Point mutations in a minibinder against a PA14 domain-containing protein

The binder covers a patch of strands and neighbouring loops on its target, a PA14 domain-containing protein. The patch offers small polar side chains, a few hydrophobic ones, and backbone groups open to hydrogen bonding. Every structure and binding effect described here is computed, and none is measured.

Target sequence: MTTYQQNYDETYPFSNQTMNTTLAASTAISWTVPGDSKITYRAKFSVSSGADVWVRLNDIAVVPVSNTVTETSNQERIDVWFQRYVRGGDTLSFISTGTPQVGVSLLQLPIAN

Starting binder, 69 residues: SNYPPPTLNDINEVVKGATKLTDEERSKLSTLMFYTHKKGINLAKYVDALKTGDRKIDLEVIKELEKLQ

Predicted starting complex, target first:
Amino acid sequence: MTTYQQNYDETYPFSNQTMNTTLAASTAISWTVPGDSKITYRAKFSVSSGADVWVRLNDIAVVPVSNTVTETSNQERIDVWFQRYVRGGDTLSFISTGTPQVGVSLLQLPIAN
Amino acid sequence: SNYPPPTLNDINEVVKGATKLTDEERSKLSTLMFYTHKKGINLAKYVDALKTGDRKIDLEVIKELEKLQ
């Protein structure tokens, strides 16, 4: 078993696990995180400036209904400096009412004991 | 059966390319393909059909996917 290395967080290499795409209006698109559930990544997200883009974990993204308190499980609006942990085999679904660009960069984390 | 199943990215591309569908129809197609893929059903024939870009064919794919739910 590999132990977590405490000095690893001083350097962030460029990720070779990326997804980049342009959305179609009001059309969810989805992407599968590489690997299996034993692999954890920190996902960094980017979207076109001024765009409203929502990302949903393990389900299809939907445009939120205005003025309605509706629980949309595991869906958030992508904000400036938006990062979340995901595991291999997870799906990420993206939606916007416009046609923005979306990017995801995965940094694989060391396996903890 | 021996053909590799389409990935979610393959599905994304054909759904985005369904430009003759309305936004509402394309959203429904995206949702149906996502859930059908999640069930493990091989979508290769539907991906191929959607590549034609024909509105009538795209609507028939939606009807067929609704039956698989």
């Amino acid at each position: 078993m590999t132990t977590y290395q405490q000095n690893y967080d001083e350097t962030y290499p460029f990720s070779n696990q990326t997804m980049n795409t342009t959305l179609a209006a009001s059309t969810a698109i989805s992407w599968t995180v590489p690997g299996d559930s034993k692999i954890t990544y920190r996902a960094k997200f980017s979207v076109s400036s001024g765009a409203d883009v929502w990302v949903r974990l393990n389900d299809i993204a939907v445009v939120p209904v205005s003025n309605t308190v509706t629980e949309t499980s595991n869906q958030e609006r992508i904000d400036v400096w938006f990062q979340r942990y995901v595991r291999g085999g997870d799906t990420l679904s993206f939606i916007s009412t416009g046609t923005p660009q979306v990017g995801v960069s995965l940094l694989q984390l060391p396996i903890a004991n | 059966s021996n053909y590799p199943p389409p990935t979610l990215n393959d599905i994304n591309e054909v759904v985005k390319g369904a430009t003759k569908l309305t936004d509402e129809e394309r959203s429904k197609l995206s949702t149906l393909m996502f859930y059908t893929h999640k069930k493990g059903i091989n979508l290769a024939k539907y991906v191929d059909a959607l590549k034609t870009g024909d509105r009538k064919i795209d609507l028939e794919v939606i009807k067929e996917l609704e039956k698989l739910q």

Two binder helices form the starting interface. On helix 1, Leu8 rests against target Ser30, Trp31 and Thr91, while Asn12 and Lys16 hydrogen-bond to the target's strands. On helix 2, Arg26, Ser30, Phe34, Tyr35 and Lys38 mainly engage the target's loops. Each mutant is built on the current lead, initially the starting binder, and compared with it.

1. If K16L/D23P is introduced, the predicted verdict is impaired binding. Binder Lys16 hydrogen-bonds to target Thr21 and the backbone of Thr22. Leucine keeps the packing against target Ala24 and Ile29 and adds Leu23, but its side chain cannot form those bonds, which may explain the loss. Binder Pro23, like the aspartate before it, only grazes target Ala25 and Ser26, though proline could also affect helix 2.

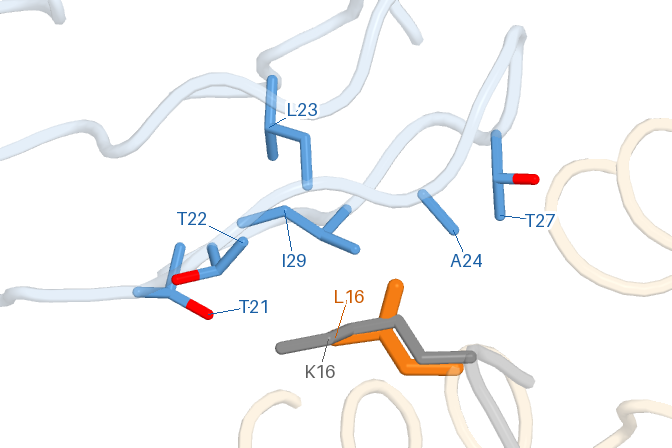
K16L beside target Thr21, Thr22, Leu23, Ala24 and Ile29, with the old side chain gray, the new one orange and target residues blue. Here and below, any dashes link polar atoms that lie close in one sampled model; only those that persist from model to model count as bonds in the text.

2. Under N9A/N12D, predicted affinity moves sharply downward. In the current lead, Asn9 just brushes target Ser30, whereas Asn12 bonds to that residue's backbone and lies against target Ile29. The mutant cannot be placed reliably, so its contacts are unknown. Aspartate lacks the amide hydrogen-bond donor and adds a charge, plausibly a poor match for this backbone.

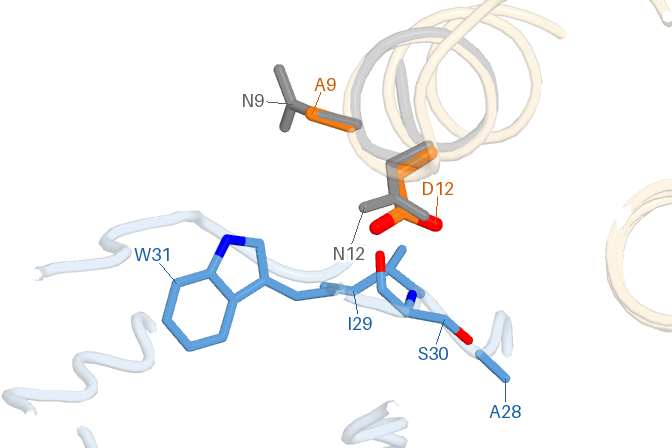
N9A/N12D laid onto the current lead's pose, near target Ile29, Ser30 and Trp31.

3. L8F/N12G on the target: a large impairment is predicted. Phenylalanine enlarges the side chain facing target Ser30, Trp31 and Thr91, while glycine removes the binder's Asn12 amide and may loosen helix 1. No dependable binding geometry emerges, and this pair alone cannot show which mutation is responsible.

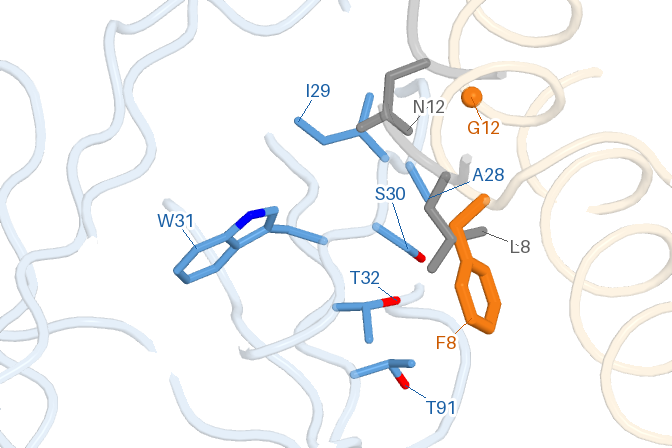
L8F/N12G with target Ile29, Ser30, Trp31 and Thr91.

4. The change is N12H/S30W, and the computed verdict is strongly destabilizing for binding. Binder Asn12 and Ser30 reach the target backbone at Ser30 and Ala28, respectively. Histidine alters the bonding geometry, and tryptophan may be too bulky where helix 2 approaches the loop. Both ideas are inferences, since the mutant's placement is uncertain.

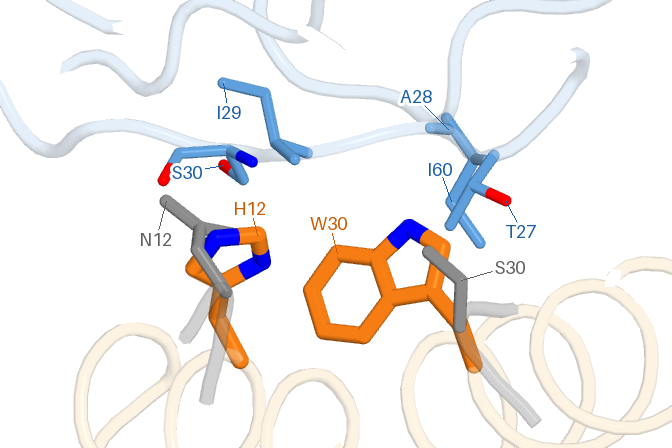
N12H/S30W with target Ala28, Ile29, Ser30 and Ile60.

5. If R26Y/S27T is introduced, binding is expected to be severely impaired. Binder Arg26 lies along target Thr27 and hydrogen-bonds to it, while binder Ser27 scarcely meets target Ser26. A rigid tyrosine ring may not reproduce arginine's flexible reach, and the branching of threonine is less suited to a helix. The new contacts are unresolved.

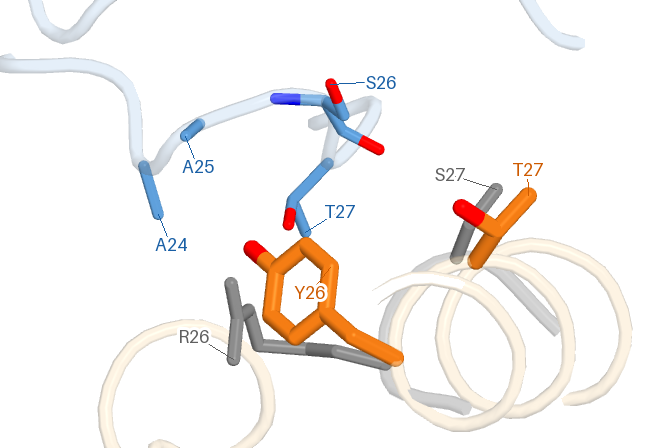
R26Y/S27T overlaid on the current lead's pose, beside target Ser26 and Thr27.

6. Under S27D/F34R, modelled affinity falls steeply. Binder Phe34 spans target Ser30, Asp59 and Ile60, linking a strand to a loop. Arginine could in principle pair with target Asp59, but it gives up the aromatic ring, and no credible complex emerges. Aspartate at binder position 27 also brings a charge toward the loop around target Ser26, which may add to the cost.

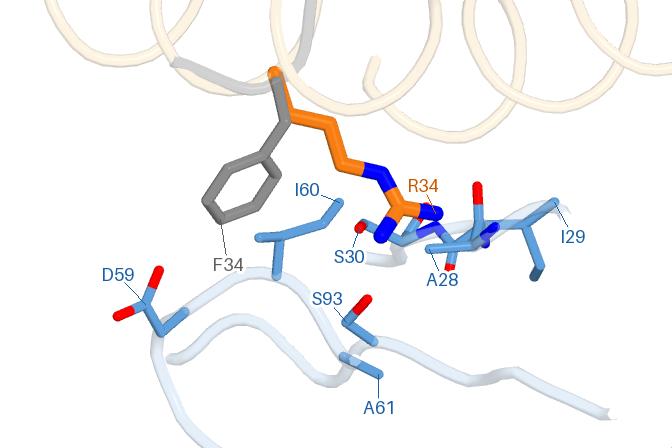
F34R laid onto the current lead's pose, with target Ser30, Asp59 and Ile60.

7. S30G/Y35L on the target: a major impairment is expected. Both mutations remove a hydroxyl from helix 2. In the current lead, Ser30 bonds to the backbone of target Ala28, and Tyr35 bonds to target Asp59 while covering it and Ile60. The mutant has no well-defined position, possibly because neither new side chain can supply those bonds.

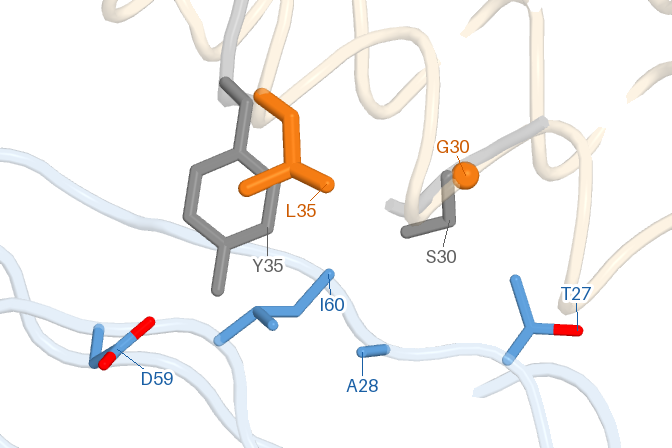
S30G/Y35L with target Thr27, Ala28, Asp59 and Ile60.

8. For mutant N12L/E13K, the predicted verdict is strongly destabilizing for binding. Leucine is close in size to binder Asn12 but cannot bond through its side chain to the backbone of target Ser30. Binder Glu13 has no persistent target contact, although reversing its charge could still matter. With the bound geometry uncertain, the tentative reading is that size alone is insufficient at position 12.

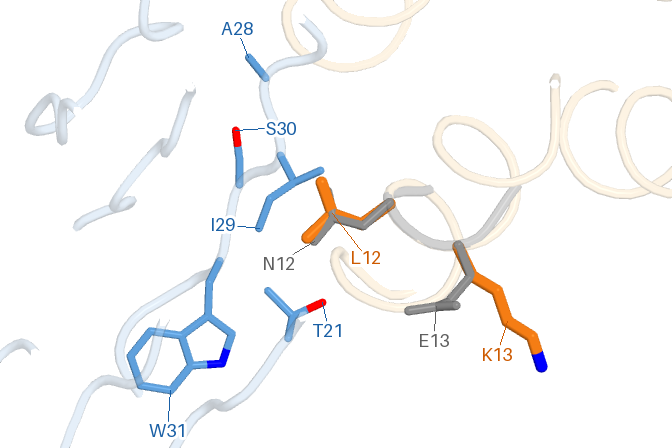
N12L/E13K superimposed on the current lead's pose, near target Thr21, Ile29 and Ser30.

9. If S30G/F34M is introduced, the computed result is much weaker binding. Glycine again removes the hydroxyl directed at target Ala28, and flexible methionine replaces the flat ring lying on target Ser30, Asp59 and Ile60. No trustworthy arrangement is found. Keeping binder position 34 hydrophobic does not preserve the interface here, but the effect of methionine cannot be separated from that of glycine.

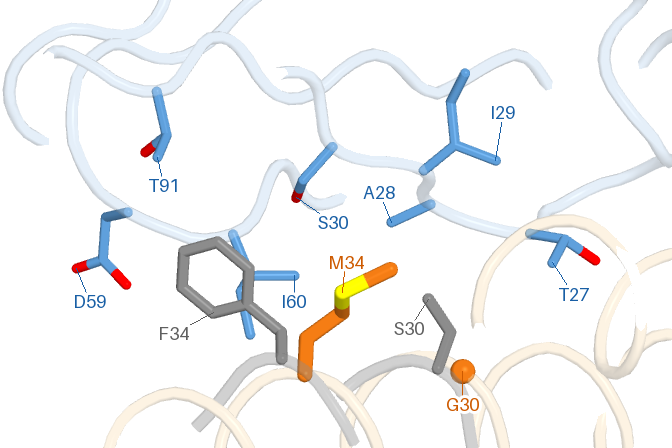
S30G/F34M with target Ala28, Ser30, Asp59 and Ile60.

10. Under N12Q/E13Q, predicted affinity drops far below that of the current lead. Glutamine retains the amide of binder Asn12 on a side chain one carbon longer, which may misalign it with the backbone of target Ser30. E13Q neutralizes a binder residue with no lasting partner on the target. The complex is too uncertain to confirm a cause.

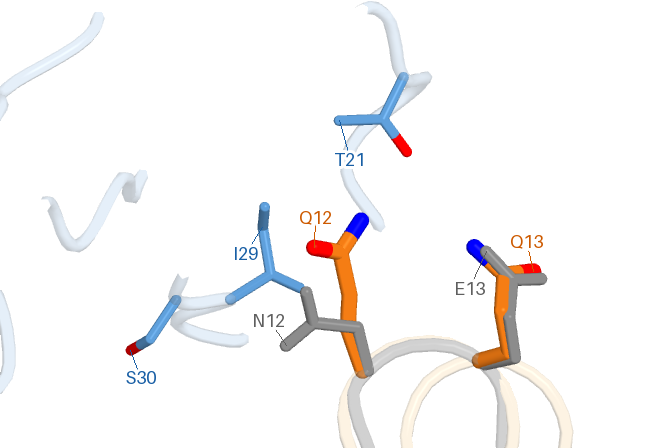
N12Q/E13Q laid onto the current lead's pose, with target Thr21, Ile29 and Ser30.

11. L8Q/E13Q on the target: a large modelled impairment. Glutamine puts a polar amide where binder Leu8 meets target Ser30, Trp31 and Thr91, a spot that probably prefers a nonpolar partner. The mutant's own contacts cannot be assigned. E13Q is shared with the previous mutant, so a cost from that mutation also remains possible.

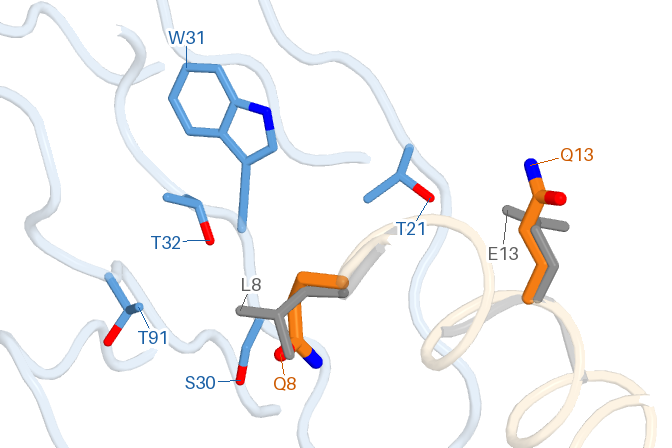
L8Q/E13Q overlaid on the current lead's pose, near target Thr21, Ser30, Trp31 and Thr91.

12. The change is D23E/S27Q, and the computed verdict is strongly stabilizing for binding. Binder Ser27 only skims target Ser26, but Gln27 hydrogen-bonds to the backbone of target Ala28 and Ala61. Its longer side chain appears to let the amide bridge these separate loops. Binder Glu23 also settles against target Ser26, which Asp23 hardly reaches, so either mutation may contribute. Both carry forward, and this mutant becomes the current lead.

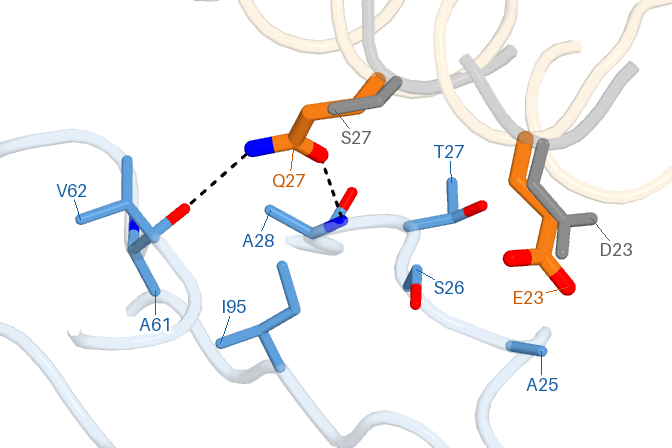
D23E/S27Q with target Ser26, Ala28 and Ala61.

13. If L8F/E23T is introduced, the predicted verdict is improved binding. In the current lead, Leu8 contacts target Ser30 and Trp31, and the broader ring of Phe8 extends this to Thr91. Binder Thr23 gives up the packing of Glu23 and only brushes target Ala25 and Ser26. Elsewhere, binder Lys38 trades its bond to the backbone of target Asn58 for contact with Thr91. Fuller coverage of the strands may explain the gain, which also suggests that N12G was the liability in mutant 3, although the backgrounds differ. Both mutations join Gln27 in the current lead.

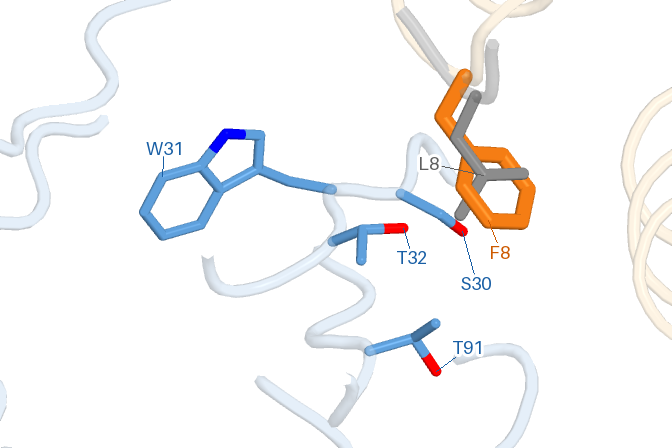
L8F with target Ser30, Trp31, Thr32 and Thr91.

14. Under F8Y/Y35L, expected affinity moves far downward. Tyrosine adds a hydroxyl to the ring facing target Trp31 and Thr91, where it may lack a partner. Leucine removes the ring and hydroxyl with which binder Tyr35 engages target Asp59 and Ile60. The binding mode is unresolved, as it is for mutant 7, which also carries Y35L.

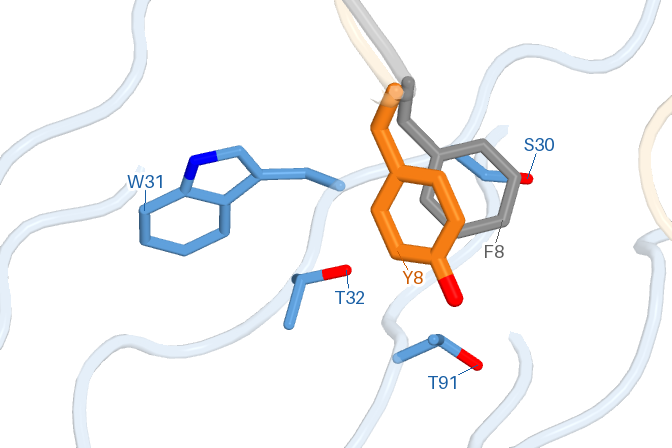
F8Y laid onto the current lead's pose, with target Ser30, Trp31 and Thr91.

15. F8P/S30L on the target: a severe impairment is predicted. Proline takes away the aromatic surface against target Trp31 and may distort helix 1. Leucine replaces the small hydroxyl of binder Ser30 with nonpolar bulk beside the backbone of target Ala28. Either could explain why the mutant finds no convincing fit.

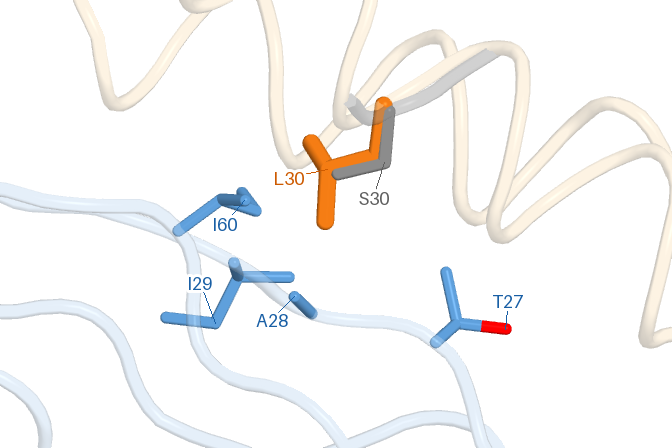
S30L superimposed on the current lead's pose, near target Thr27, Ala28, Ile29 and Ile60.

16. For mutant K16Y/R26L, the modelled verdict is strongly destabilizing for binding. Each helix loses a long, positively charged hydrogen-bond donor: binder Lys16 reaches target Thr21 and Thr22, and binder Arg26 reaches target Thr27. The replacements cannot be located with confidence, but the result agrees with mutants 1 and 5 in suggesting that these polar links matter.

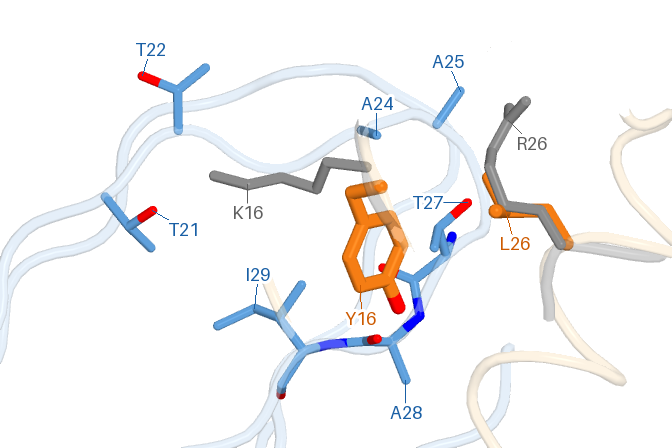
K16Y/R26L overlaid on the current lead's pose, with target Thr21, Thr22, Thr27 and Ile29.

17. If P4S/K16R is introduced, binding is predicted to be greatly impaired. Binder Arg16 keeps the bonds to target Thr21 and the Thr22 backbone, but loses lysine's packing against target Ala24 and Ile29. Binder position 4, in a loop, makes no consistent contact before or after. Lost packing or a more flexible loop may contribute, though the contacts do not fully explain so large a drop.

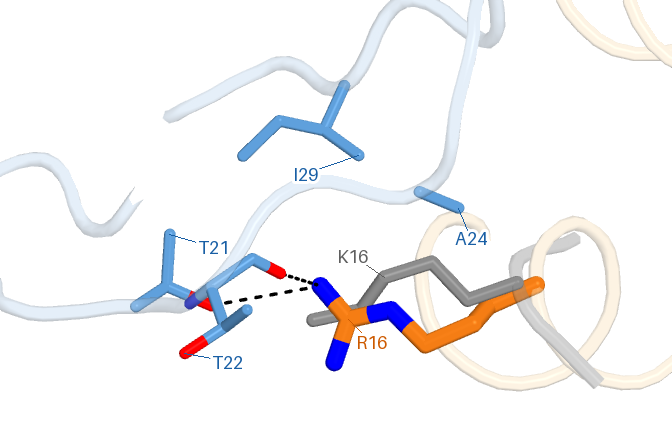
K16R with target Thr21, Thr22, Ala24 and Ile29.

18. Under F8Y/N12M, computed affinity declines sharply. Methionine might still cover target Ile29, but it lacks the amide that ties binder Asn12 to the backbone of target Ser30. Tyrosine again makes the ring beside target Trp31 more polar. No reliable complex is obtained, and the share of each mutation is unknown.

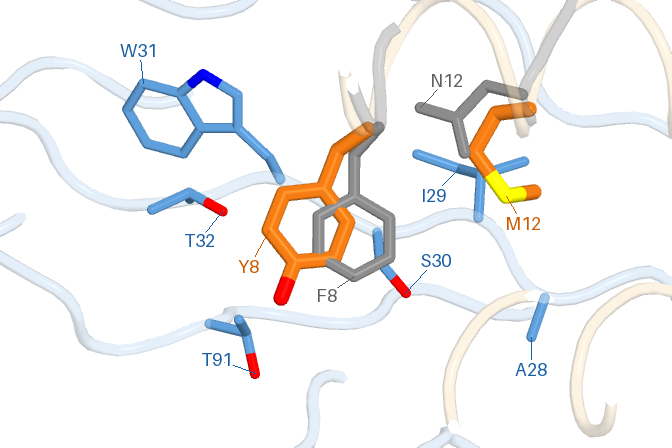
F8Y/N12M laid onto the current lead's pose, near target Ile29, Ser30, Trp31 and Thr91.

The best design overall is mutant 13, which differs from the start by L8F/D23T/S27Q. It is predicted to bind far better than the starting binder, and its interface is modelled with confidence.

Final binder: SNYPPPTFNDINEVVKGATKLTTEERQKLSTLMFYTHKKGINLAKYVDALKTGDRKIDLEVIKELEKLQ

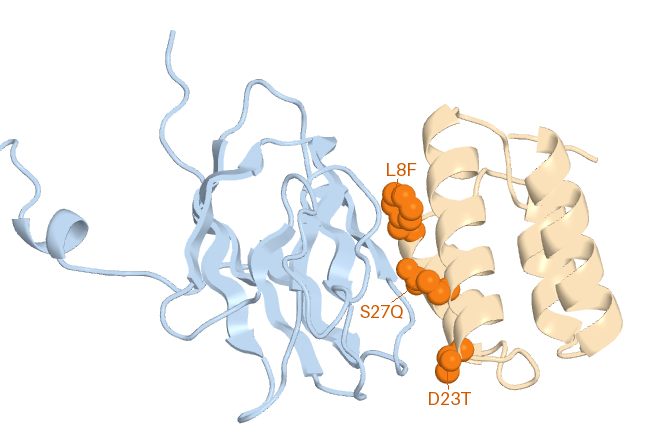
The whole final complex, with the target pale blue, the binder pale orange and the side chains changed by L8F/D23T/S27Q as orange spheres.

The predictions favor a binder that hydrogen-bonds to this target's exposed backbone and surrounds those bonds with close packing. Every mutant carries a pair of mutations, so preferences at single positions are inferred.

On helix 1, they favor a nonpolar side chain at position 8, preferably phenylalanine, over target Ser30, Trp31 and Thr91. Binder position 12 suits the short amide of asparagine, and every mutant that replaces it fares far worse. At binder position 16, lysine combines bonds to target Thr21 and Thr22 with packing against Ala24 and Ile29, whereas leucine supplies only packing and arginine only the bonds.

On helix 2, they favor Arg26 against target Thr27, Gln27 between the backbones of target Ala28 and Ala61, and a small, polar Ser30 beside target Ala28. The binder's aromatic Phe34 and Tyr35 cover target Asp59 and Ile60, supported by binder Thr31 on target Ile60 and binder Lys38 on target Thr91. Binder position 23 looks more permissive, since glutamate and threonine each appear in an improved design.

The predictions argue against exchanging hydrogen-bonding side chains for hydrophobic ones, placing glycine or bulky residues at binder positions 12 and 30, and removing the rings at 34 and 35. Even conservative mutations such as N12Q and K16R appear only in mutants with much weaker predicted binding, suggesting that side-chain length and shape matter here alongside chemical class.